# Designing a minibinder against copper resistance protein C

The surface this binder covers on copper resistance protein C, from Pseudomonadota, is a stretch of beta sheet and the loops beside it. It offers exposed backbone, charged side chains and a nonpolar patch. The binder has 66 residues, arranged as a short strand and three helices.

Target sequence: MMTLAKHGITSLIVGGMLFSSQVLAHAHIDTANPADGANVSSPKTISLTFTESLELPFSGIELTNADGQAVPLGDSALRNKDMTLTAPVTKALTPGEYEIKWHALSTDGHKTDGDYHFNVTP

Starting binder sequence: GGHVRYPTPADVPIIAARLALLRQFRASDDPDEKRRLVRQMFELHQRLFPDADPALDRARFARLLQ

Computed backbone of the complex, before any changes:
């Protein structure tokens, strides 16, 4: 459903699509740094590049350590024609597993959220 | 493996209302109206992203006023 959910206003509404080409119109992560599942040294910035331009106030990144504690990040910002959501890592991360939770609203009104993990090596 | 969550049909009118409030916010030069619009946008944002940390989101929305 989601890969096909965006096109043909009159016909596709009947086909279970509310609007035009919906399936490729979601704000998907194209590139993440750190990448999902990566083993990295402590990053200085978290950068999530989406397939669409984002609305900064309605988009965010949260970081949690292996103990489930929130790890403070600096203020988020947009780069790369507003397609890259960044947040500074203000203190070096200790080795271990981390969870990134993110949410995004594109300038076209497409909403997604998700999470992934990465590891910081000693 | 990460997880991705996509919008539900119930999100559609909320998304539209929030984006409309953002347009009004950008067009306004009245500080009291801007404060009200930010509050309204934050409330709709919490409905769209119930799993996001409300303290972090509140801080981000408050920064729109400064």
């Amino acid at each position: 459903m989601m890969t096909l959910a965006k096109h043909g206003i009159t016909s596709l509404i009947v086909g279970g699509m509310l609007f035009s080409s919906q399936v490729l119109a979601h704000a998907h992560i194209d590139t993440a740094n750190p990448a999902d599942g990566a083993n990295v040294s402590s990053p200085k910035t978290i950068s999530l590049t989406f397939t669409e331009s984002l609305e900064l106030p309605f988009s965010g990144i949260e970081l949690t350590n292996a103990d489930g504690q929130a790890v403070p990040l600096g203020d988020s910002a947009l780069r790369n024609k507003d397609m890259t959501l960044t947040a500074p890592v203000t203190k070096a991360l200790t080795p271990g597993e981390y969870e990134i939770k993110w949410h995004a609203l594109s300038t076209d009104g497409h909403k997604t959220d998700g999470d992934y993990h990465f590891n910081v090596t000693p | 493996g990460g997880h991705v969550r996509y919008p539900t049909p119930a999100d559609v009118p909320i998304i539209a209302a929030r984006l409309a409030l953002l347009r009004q916010f950008r067009a306004s030069d009245d500080p009291d109206e801007k404060r009200r619009l930010v509050r309204q946008m934050f409330e709709l944002h919490q409905r769209l992203f119930p799993d996001a940390d409300p303290a972090l989101d509140r801080a981000r929305f408050a920064r729109l006023l400064q």

All structures and binding effects here are computed, and would need experiments to confirm them. Each mutant is compared with the reference, the best design so far, which at first is the starting binder.

## H45Q

Would ordering H45Q give me a better binder than I have now?

Prediction: No, an equivalent binder. In the binder's second helix, H45 rests against target F58 and hydrogen bonds to target H103. Glutamine does both jobs too, which suggests that its amide can stand in for the ring. The reference is unchanged.

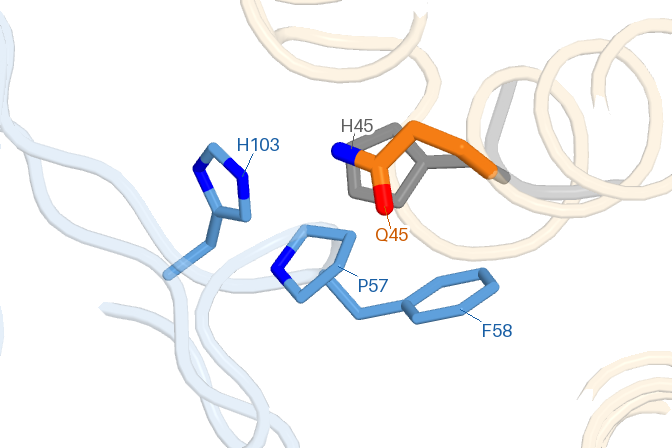
H45Q, with the old side chain in gray, the new one in orange, and target P57, F58 and H103 in blue. In every panel, a dashed line is a polar contact in that particular model; the text goes by what most predictions agree on, which may be fewer bonds.

## F61V

Is the F61V mutant predicted to be the better binder here?

Prediction: No, far worse. F61, in the binder's third helix, lies against target P57 and F58, whereas valine only grazes P57. Binder D51 also loses its hydrogen bond to target K101, and binder R60 its bonds to target H103 and the P57 backbone. Valine is probably too short to cover this nonpolar patch, so F61 stays.

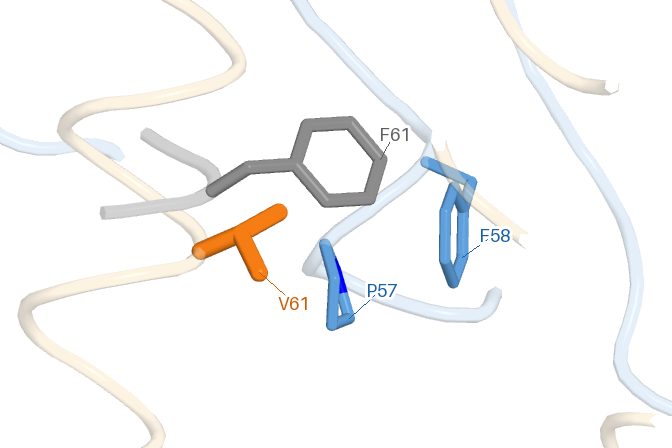
F61V beside target P57 and F58.

## P7Q

If the binder carried P7Q, would its predicted binding to the target get stronger?

Prediction: Yes, it would get stronger. P7, in the loop after the binder's strand, touches target H26 and K111. Glutamine stays against K111 and adds hydrogen bonds to its backbone, including one from backbone to backbone. Proline has no backbone NH, so replacing it plausibly lets the strand pairing extend.

Elsewhere, binder I15 gains contact with target L105, while binder L48 loses its packing against target K111 and binder R60 its bond to target H103. P7Q is carried forward as the reference.

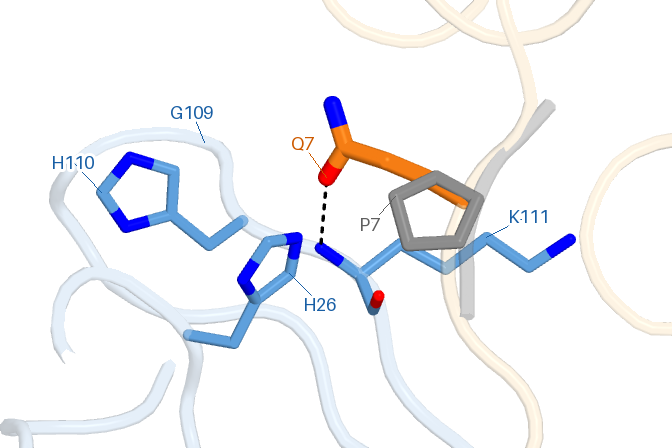
P7Q with target H26, G109, H110 and K111.

## R5H

Would ordering R5H improve on the binder I have now?

Prediction: No, it would give a worse binder. R5, on the binder's strand, forms salt bridges with target D113 and D115. Histidine keeps the backbone pairing and makes a hydrogen bond to D113, but the salt bridges disappear. Shorter and mostly uncharged, it seems a poorer partner for these aspartates. The reference keeps R5.

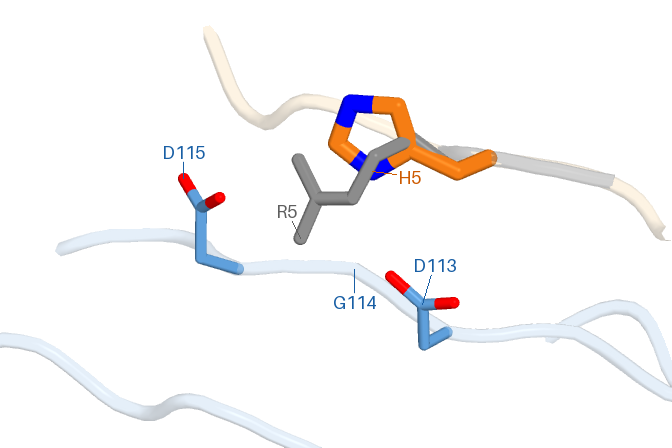
R5H alongside target D113, G114 and D115.

## R18M

Is R18M predicted to make the better binder here?

Prediction: Yes, far better. R18, in the binder's first helix, contacts target F58 and L105. Methionine keeps only F58, but binder L19 now meets target L105, and binder L22 meets target E55 and F58. Removing a bulky positive group may let the helix settle against this largely nonpolar surface. The reference becomes P7Q+R18M.

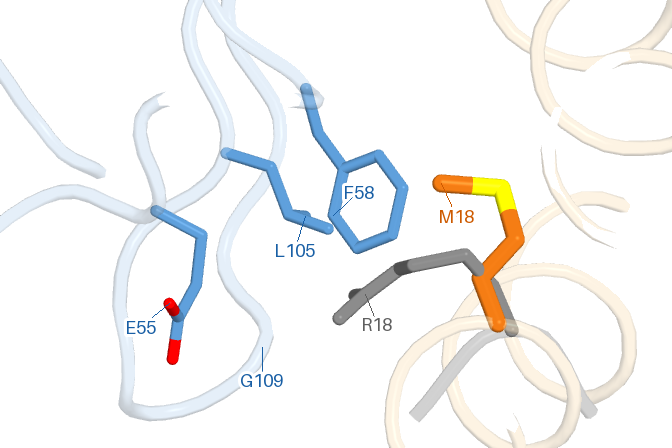
R18M with target E55, F58, L105 and G109.

## R60W

If the binder carried R60W, would its modelled binding get stronger?

Prediction: No, it would stay about the same. From the binder's third helix, R60 touches target P57 and hydrogen bonds to the backbone of target L56, P57 and S59. Tryptophan keeps the bond to P57 and lies against target L56, P57 and D75. Its broad ring may make up for the lost bonds. The substitution is not kept.

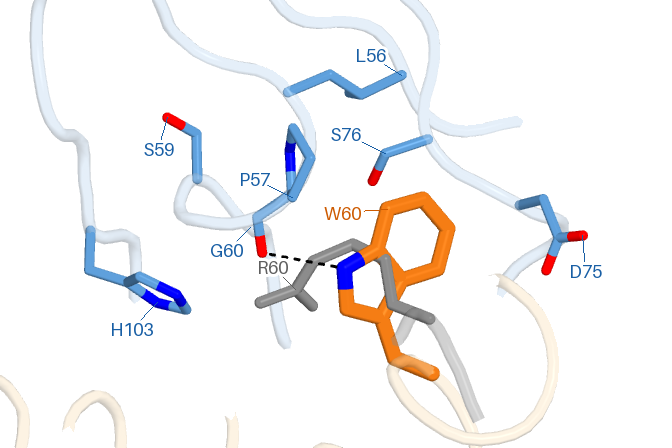
R60W among target L56, P57, S59, D75 and H103.

## R63K

Would ordering R63K give me a better binder?

Prediction: No, an equivalent one. At this position in the binder's third helix, both arginine and lysine reach target D75 and form a salt bridge with it. Either positive side chain appears to serve, and R63 remains.

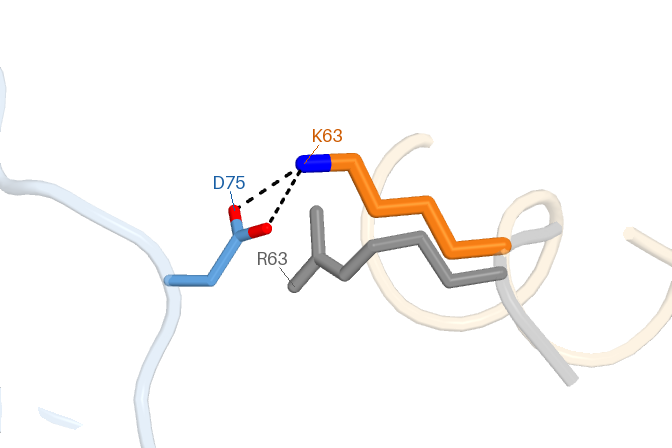
R63K next to target D75.

## Y6E

Is the Y6E mutant predicted to beat the reference?

Prediction: No, the two are comparable. Y6, on the binder's strand, nestles against target H26, H28 and T112. Glutamate trades that packing for a hydrogen bond to H28. The new bond may offset the loss, or the ring may contribute little. The reference keeps Y6.

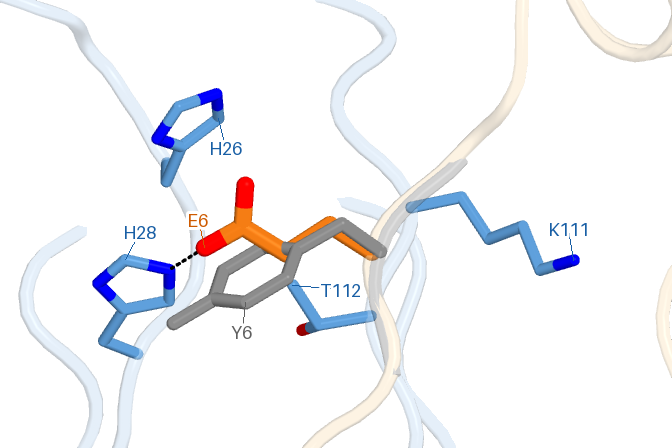
Y6E with target H26, H28, K111 and T112.

## I15S

If the binder carried I15S, would it be expected to bind more tightly?

Prediction: No, binding would stay about the same. I15, in the binder's first helix, touches target L105 and G109. Serine still meets L105 and hydrogen bonds to the G109 backbone, while binder Q7 shifts a hydrogen bond from the backbone of target K111 to that of G109. Polar contacts apparently can replace some packing here. I15 stays.

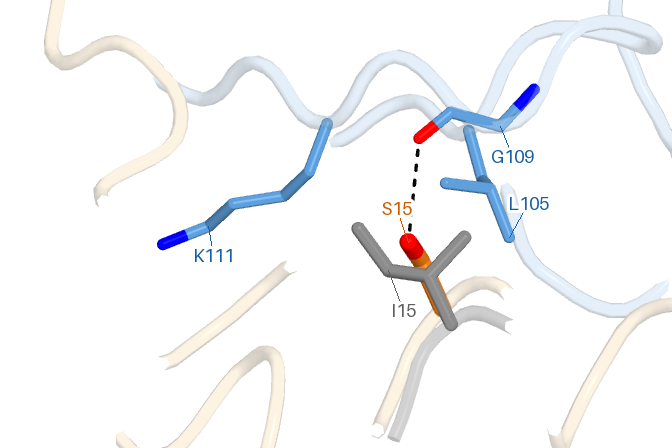
I15S near target L105, G109 and K111.

## L48M

Would ordering L48M get me a better binder than the reference?

Prediction: No, an equivalent binder. L48, in the binder's second helix, leans on target K111 and bonds to it through its own backbone. Methionine keeps the packing without the hydrogen bond, suggesting that this bond matters little. The substitution is set aside.

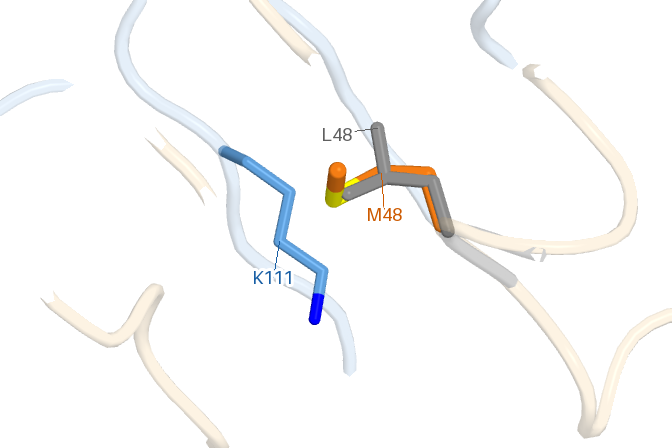
L48M beside target K111.

## D51N

Is the D51N mutant predicted to be the better binder?

Prediction: No, it is comparable. D51, in the loop between the binder's second and third helices, hydrogen bonds to target K101 through its backbone. Asparagine does the same, as one might expect of a bond that does not use the side chain. The reference is unchanged.

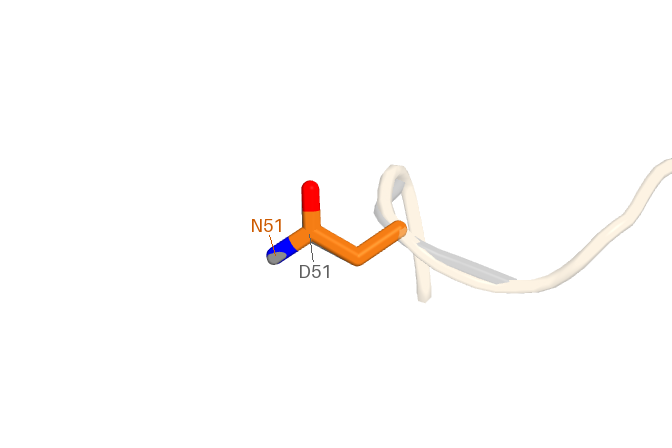
D51N, with no target residue close enough to be drawn.

## H45Q on the P7Q+R18M reference

If the binder now carried H45Q, would its predicted binding get stronger?

Prediction: No, it would stay about the same. In this reference, H45 of the second helix touches target F58 and H103 and hydrogen bonds to H103. Glutamine retains only the hydrogen bond. That bond survives in both backgrounds and may be the more useful part of the interaction. H45 stays.

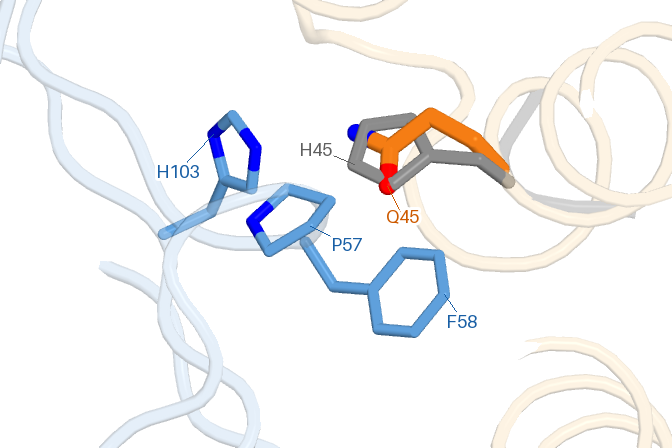
H45Q with target P57, F58 and H103.

## V4R

Would ordering V4R give me a better binder than I have now?

Prediction: No, an equivalent one. V4, on the binder's strand, sits against target W102. Arginine only brushes target H28, I29, W102, D113 and G114, while binder R5 gains a backbone hydrogen bond to target T112. Backbone pairing probably holds the strand with either side chain. V4 is retained.

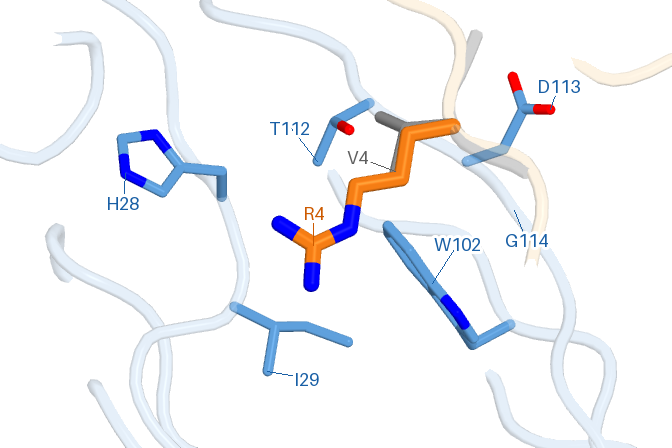
V4R among target H28, I29, W102, T112, D113 and G114.

## R60Y

Is the R60Y mutant predicted to be the better binder here?

Prediction: No, it is worse. Tyrosine lies against target L56 and P57, but makes none of the hydrogen bonds that R60 sends from the binder's third helix to the target backbone. Tryptophan kept the bond to P57 and was tolerated, so packing alone may be insufficient here. R60 stays.

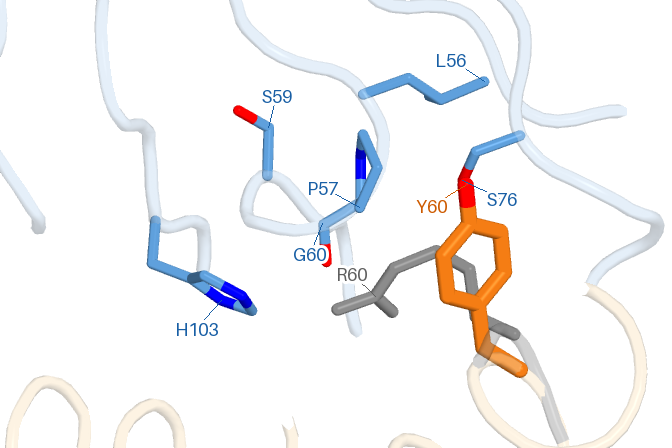
R60Y with target L56, P57, S59 and H103.

## M18E

If the binder carried M18E, would its computed binding get stronger?

Prediction: No, it would stay about the same. Like methionine, glutamate reaches from the first helix to target F58, which binder L19 now also touches. Since a charged residue is tolerated, the earlier gain at this position probably owes more to removing arginine's bulk or positive charge than to adding a nonpolar side chain. The reference keeps M18.

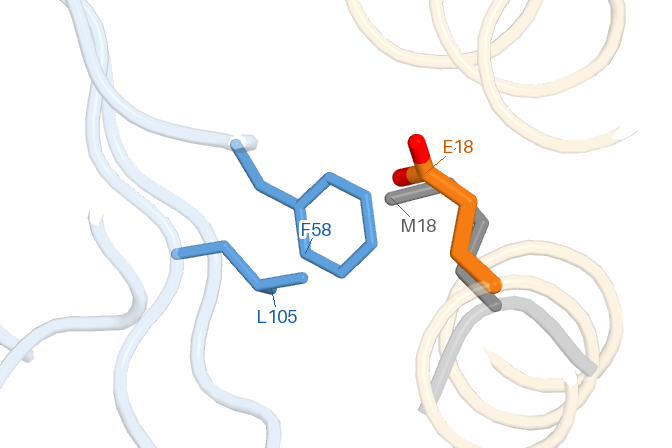
M18E beside target F58 and L105.

## L56A

Would ordering L56A improve on my current binder?

Prediction: No, it would give an equivalent binder. The binder's L56, in its third helix, contacts target E62. Alanine has no lasting contact with the target, while binder D53 moves against E62 and binder D57 brings a like charge near it. The leucine seems dispensable, but the reference is unchanged.

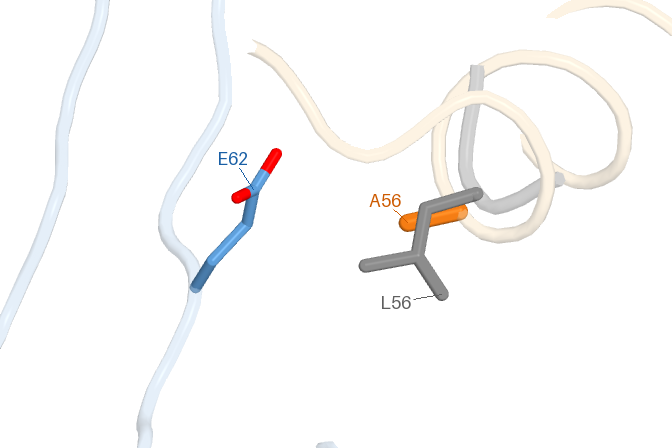
Binder substitution L56A near target E62.

## F61W

Is the F61W mutant predicted to outdo the reference?

Prediction: No, it is worse. Tryptophan meets target P57 and F58, just as phenylalanine does. Its neighbor in the third helix, binder R60, loses its packing against target P57 and its bonds to the backbone of target L56 and S59. The larger ring may disturb the local fit; with valine also unfavorable, phenylalanine looks well sized for this site and stays.

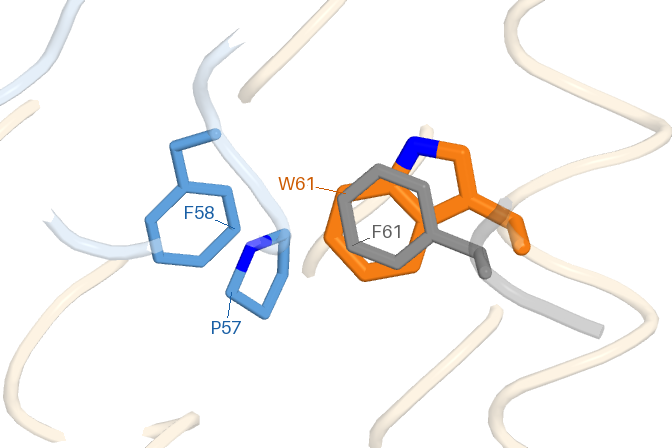
F61W beside target P57 and F58.

## L64V

If the binder carried L64V, would its predicted binding get stronger?

Prediction: No, it would stay about the same. L64, near the end of the binder's third helix, touches target P57, and valine touches both target L56 and P57. Other contacts shift: binder L19 gains target F58, for example, while binder L22 loses target E55. These changes may roughly cancel. L64 is retained.

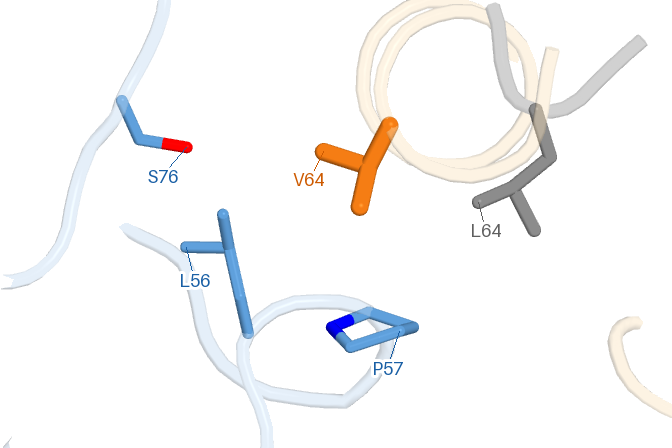
L64V with target L56, P57 and S76, the old binder laid onto the new pose.

## The resulting design: P7Q+R18M

The best design overall carries P7Q+R18M. It is predicted to bind far better than the starting binder, and its interface is modelled with confidence.

Final binder sequence: GGHVRYQTPADVPIIAAMLALLRQFRASDDPDEKRRLVRQMFELHQRLFPDADPALDRARFARLLQ

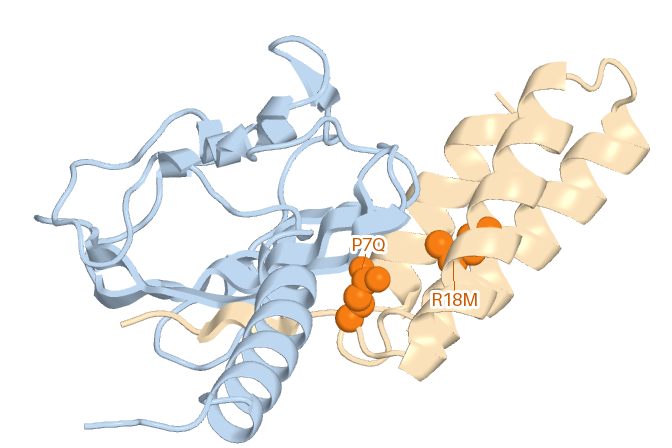
The whole final complex, with the target in pale blue, the binder in pale orange and the side chains changed by P7Q+R18M as orange spheres.

## What this target wants from a binder

Along target K111 to D115, the predictions favor a paired binder strand with a positive side chain facing the aspartates. Keep arginine at binder position 5 in preference to histidine. At position 7, choose glutamine over proline, probably because it can extend the backbone hydrogen bonding.

Around target P57, F58 and L105, they favor a close fit. Binder position 61 does best with phenylalanine, so avoid the larger tryptophan and especially the smaller valine. At position 18, methionine or glutamate can lie against target F58, and arginine is the residue to avoid. Position 60 appears to need a hydrogen bond to the target's loop backbone, which arginine and tryptophan supply in the models and tyrosine does not.

Binder positions 4, 6, 15, 45, 48, 51, 56, 63 and 64 each tolerate the substitution tried, without a predicted gain. The mutants at 45 and 63 preserve the hydrogen bond to target H103 and the salt bridge to target D75, respectively, so the cautious choice is a polar side chain at 45 and a positive one at 63.